How does a binder hold a mostly helical surface where small nonpolar side chains lie between acidic and basic ones? It has to cover the greasy patches without leaving charges buried and unpaired. Here a nanobody faces that problem on an antibiotic biosynthesis monooxygenase from Campylobacterales.

Target sequence: MEITKKVVFIAKDDCVQELKDLLITMVAASRAEAGCSLYNIYQLTEKPTEFTVLETWENADFLKAHGQSDHYNHYKANFEQYTADKYKDDMTILA

Starting nanobody: QVQLVESGGGLVQAGGSLRLSCAASGSISNILLMGWYRQAPGKERELVAAITSYGLALYADSVKGRFTISRDNAKNTVYLQMNSLKPEDTAVYYCNFLVQEEVGGGTTYDEYWGKGTPVTVSS

All structures and binding effects here are computed, not measured. Residues are numbered sequentially along each chain, not by an antibody scheme. Each design is compared with the working design, the best so far.

What happens when the binder's CDR1 residue Leu33, which rests against the target's Ile24 and Thr25, becomes Thr?

The result is a predicted gain, and Thr33 is kept. It retains only the Ile24 contact, while the binder's Tyr37 stops packing against target Ala28. Fewer contacts do not explain a gain, though a smaller residue may fit more easily.

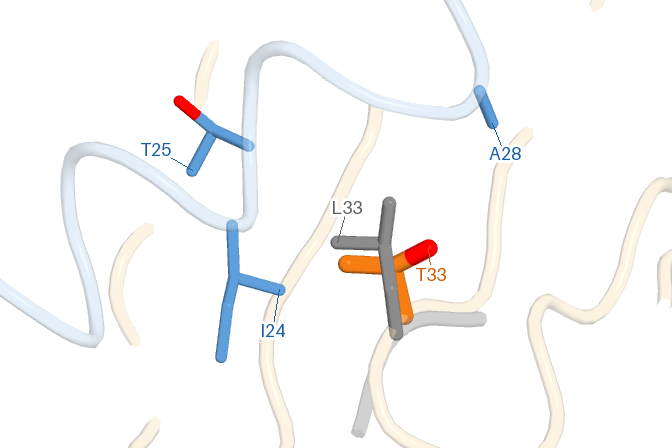
Leu33 to Thr, with the old side chain gray, the new one orange, and target Ile24, Thr25 and Ala28 blue. The close-ups each come from a single predicted structure, whose polar contacts are dashed; the text goes by what most predictions agree on, which may be fewer bonds.

In CDR2, Tyr59 only grazes the target's Asp70. What does Tyr59 to Trp do?

It is predicted to be neutral, so Tyr stays. Trp also just brushes Asp70, suggesting that this position is too peripheral for a larger ring to matter.

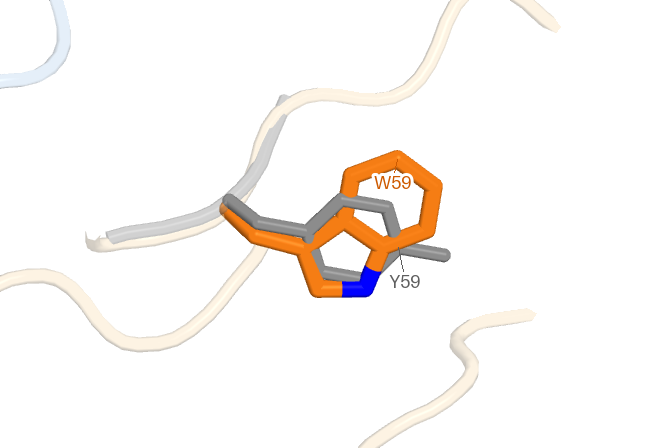
Tyr59 to Trp, with no target residue near enough to draw.

Leu56 in CDR2 lies against target Asp21, Leu22 and Thr25. How does Leu56 to Ile fare?

It scores far below the working design and is dropped. No reliable binding arrangement emerges. Ile branches closer to the backbone than Leu, and that shape may not fit against this helix.

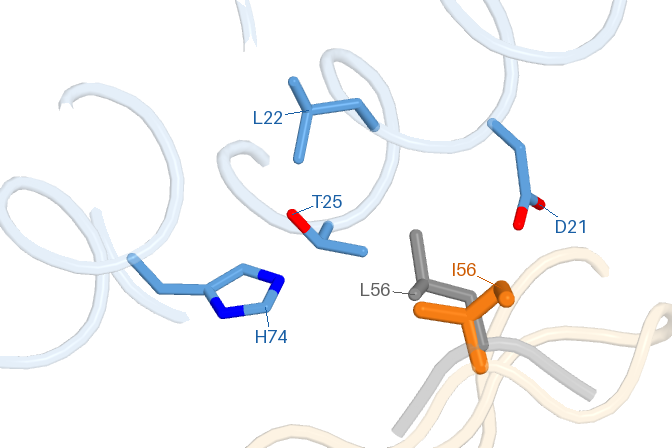
Leu56 to Ile, beside target Asp21, Leu22, Thr25 and His74.

What about Leu58 to Ile, where CDR2 meets the target's His71 and His74?

This replacement is predicted to be beneficial and joins the working design. Ile keeps both histidine contacts and also reaches target Thr25, so it may bridge the two helices better in this setting.

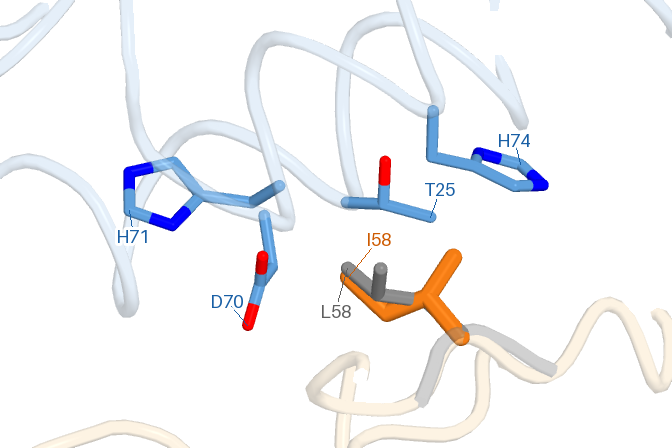
Leu58 to Ile, among target Thr25, Asp70, His71 and His74.

Thr52 in CDR2 touches the target's Asp21 and hydrogen-bonds to it. What follows from Thr52 to Asn?

A large predicted loss follows, and Thr is retained. The binder can no longer be placed with confidence. Asn can donate hydrogen bonds too, but its longer amide probably misses the geometry that the hydroxyl offers the carboxylate.

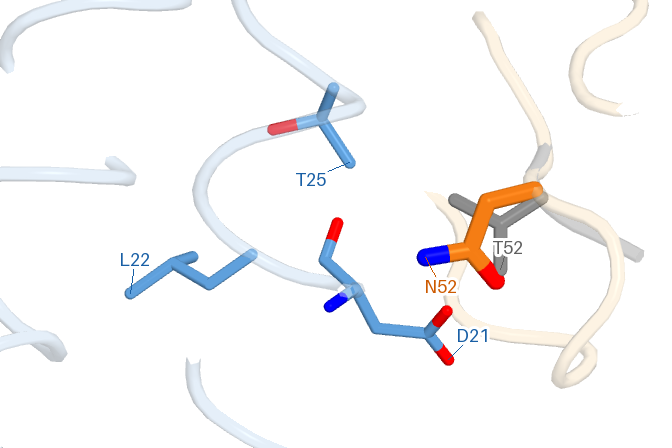
Thr52 to Asn, overlaid on the earlier design's pose, with target Asp21, Leu22 and Thr25.

Glu111 in CDR3 forms a salt bridge with the target's Arg31. What is the effect of Glu111 to Phe?

It is predicted to be strongly deleterious and is discarded. The modelled complex becomes uncertain, plausibly because a bulky, uncharged ring displaces the binder's only charged partner for Arg31.

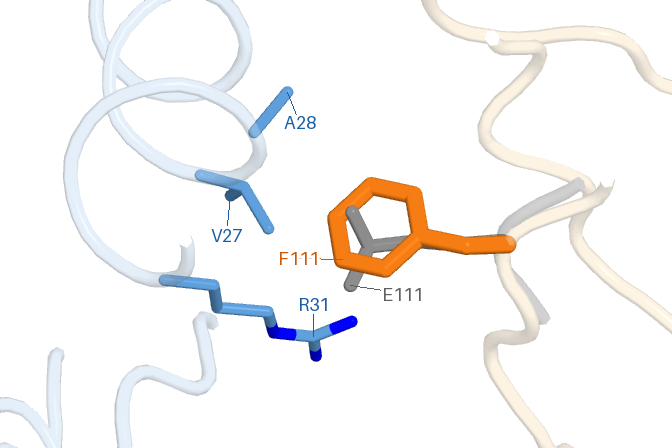
Glu111 to Phe, near target Val27, Ala28 and Arg31.

Leu32 in CDR1 makes glancing contact with target Ile24. How does Leu32 to Asp compare?

The design scores far lower, so Leu stays. Asp lies against Ile24, and the binder's Glu111 adds packing with target Arg31. However, binder Thr33 loses Ile24, and Tyr37 loses its hydrogen bond to the backbone of target Ala28. Pressing a carboxylate against a hydrocarbon likely strips away its water with nothing in return.

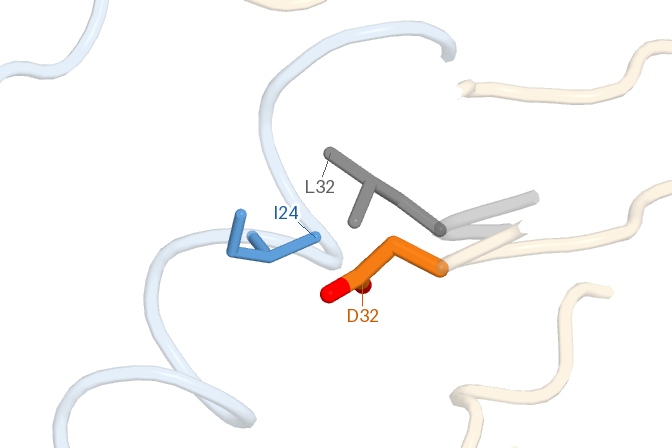
Leu32 to Asp, next to target Ile24.

Tyr54 in CDR2 leans on the target's Gln17 and Asp21. What comes of Tyr54 to Arg?

It brings a predicted gain and is carried forward. Arg gives up Gln17 but stays against Asp21. Its positive charge probably suits this acidic stretch of the target, which also includes Glu18.

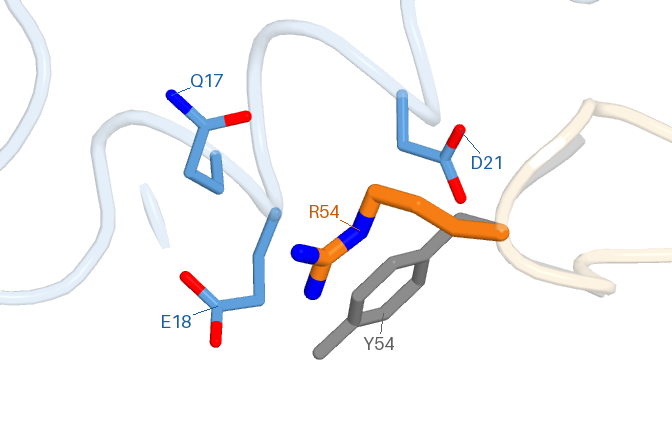
Tyr54 to Arg, with target Gln17, Glu18 and Asp21.

Tyr109 in CDR3 just skims target Arg31. Where does Tyr109 to Asp stand?

It scores above the working design and takes its place. Asp109 forms a salt bridge with Arg31, and the binder's Leu32 settles against target Ile24. Trading a marginal contact for a charge pair is the likely benefit.

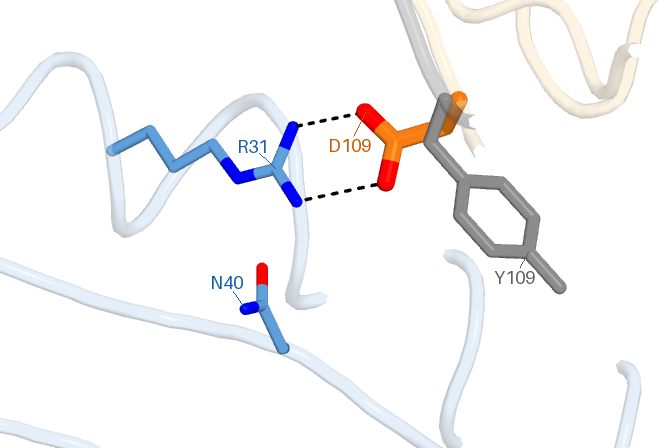
Tyr109 to Asp, with target Arg31 and Asn40.

The binder's Glu111 still pairs with target Arg31. What does Glu111 to Pro bring?

It brings a predicted loss and is not kept. Pro has no consistent contact with the target, and framework Leu47 loses touch with target Ala29. Besides removing the charge, proline may constrain the CDR3 backbone unfavorably.

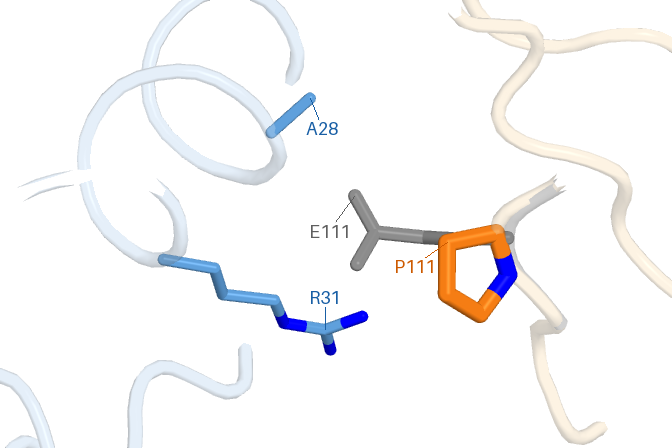
Glu111 to Pro, near target Ala28 and Arg31.

The binder's Ile58 spans target Thr25, His71 and His74. How does Ile58 to Asn turn out?

The predicted loss is large, so Ile remains. Asn touches only His74, suggesting that a polar amide cannot supply the nonpolar bulk needed between the helices.

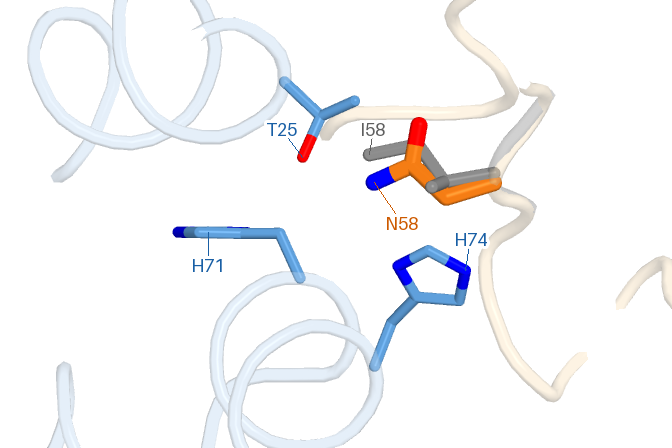
Ile58 to Asn, facing target Thr25, His71 and His74.

And Glu111 to Gln, which puts an amide where the binder's carboxylate bridges to target Arg31?

This is predicted to be neutral, and the working design keeps Glu. Gln makes only faint contact with target Ala28 and Arg31. This salt bridge thus appears dispensable, perhaps because binder Asp109 also engages Arg31, and the loss with Pro probably reflects more than charge.

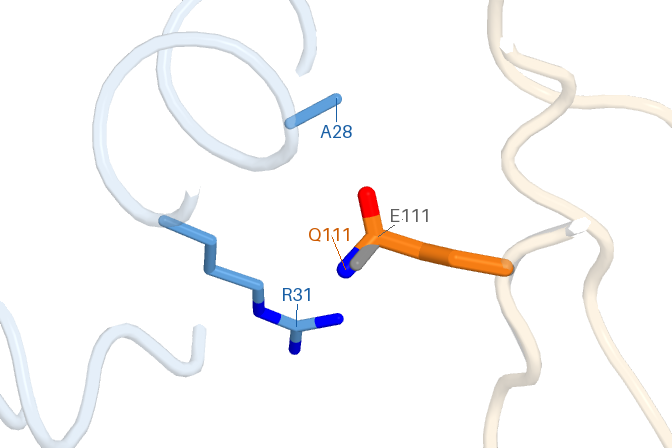
Glu111 to Gln, beside target Ala28 and Arg31.

With binder Ile58 against target Thr25, His71 and His74, what does the reversal, Ile58 to Leu, do?

The two designs score about level, and Ile stays. Leu now reaches the same residues, while binder Leu56 gains target His74 and Leu47 loses target Ala29. The earlier advantage of Ile apparently depends on the surrounding sequence.

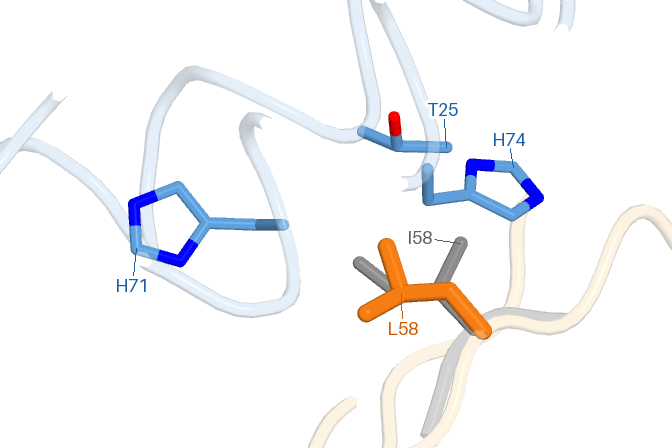
Ile58 to Leu, with target Thr25, His71 and His74.

The binder's Leu32 now sits against target Ile24. What happens with Leu32 to Lys?

It is predicted to be strongly deleterious and is set aside. No dependable placement of the binder is found. Since Asp also fares badly here, the nonpolar Ile24 seems to disfavor a neighbor of either charge.

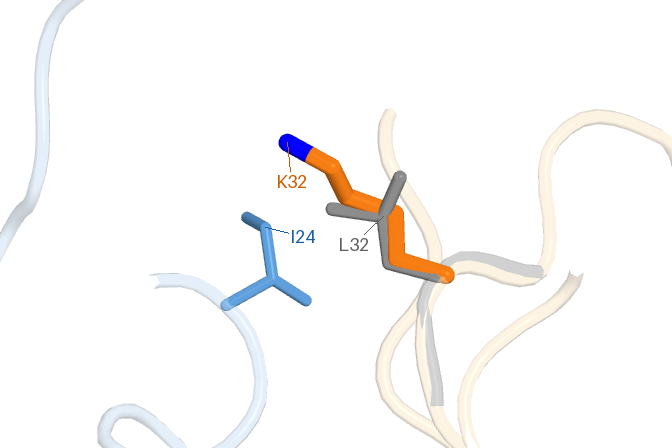
Leu32 to Lys, overlaid on the earlier design's pose, with target Ile24.

The binder's Asp109 holds a salt bridge to target Arg31. How does Asp109 to Trp fare?

It scores far below the working design, which keeps Asp. Trp only brushes target Ile41, although binder Tyr37 regains packing with target Ala28. Both aromatics seen here, Tyr and Trp, trail Asp, which points to the charge pair as the important feature.

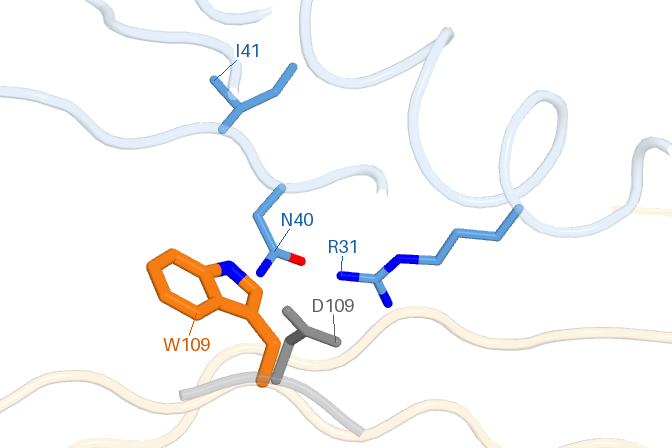
Asp109 to Trp, near target Arg31, Asn40 and Ile41.

Thr33 in CDR1 contacts target Ile24. What is the result of Thr33 to Met?

It is a predicted loss, so Thr is retained. Met touches target Ile24 and Thr25, and binder Tyr37 again meets target Ala28. Leu33 shows the same pattern and also scores below Thr, so larger residues may seat the binder less favorably despite their added contacts.

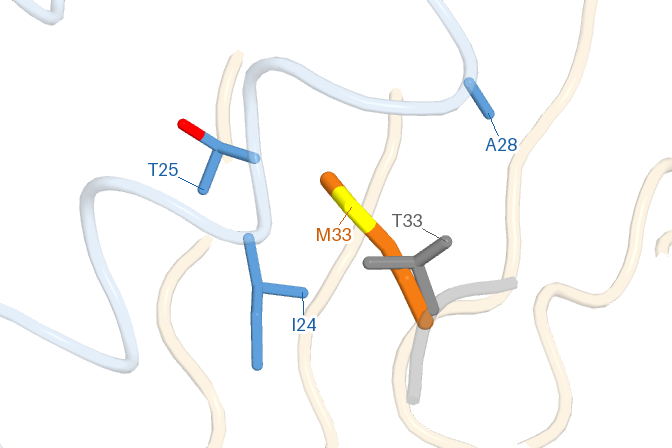
Thr33 to Met, with target Ile24, Thr25 and Ala28.

The best design overall combines Leu33 to Thr, Tyr54 to Arg, Leu58 to Ile and Tyr109 to Asp. It scores far above the start, and its interface is confidently predicted.

Final nanobody: QVQLVESGGGLVQAGGSLRLSCAASGSISNILTMGWYRQAPGKERELVAAITSRGLAIYADSVKGRFTISRDNAKNTVYLQMNSLKPEDTAVYYCNFLVQEEVGGGTTDDEYWGKGTPVTVSS

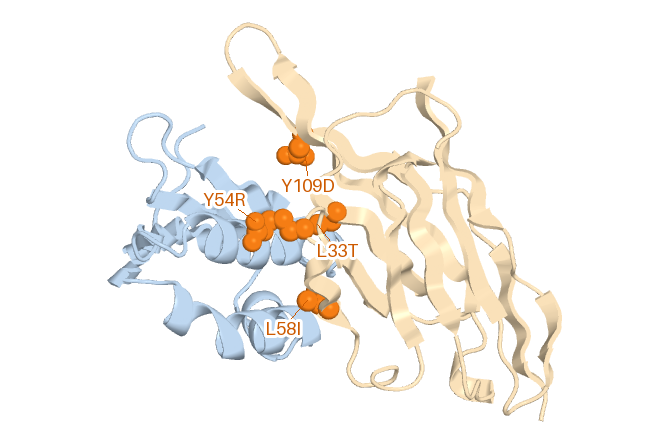
The whole final complex, with the target pale blue, the binder pale orange and side chains that differ from the start as orange spheres.

For this target, the predictions favor a closely fitted, largely nonpolar center flanked by complementary charges. On the acidic side, binder Arg54 forms salt bridges with target Glu18 and Asp21 in the final model, while Thr52 hydrogen-bonds to Asp21. On the basic side, binder Asp109 and Glu111 pair with target Arg31, and Gln is tolerated at 111 when Asp109 is present.

Between them, the favored binder residues are nonpolar Leu32 and compact Thr33 against target Ile24, Leu at 56, and Ile or Leu at 58. Binder Tyr37, Leu47, Asp61 and Leu98 also make contacts, but their preferences are untested.

The predictions disfavor charge at binder position 32, longer side chains at 33, Asn at 52 or 58, Ile at 56, aromatics at 109, and Phe or Pro at 111. Even a conservative replacement can carry a large predicted cost, and extra contact does not by itself bring a predicted gain.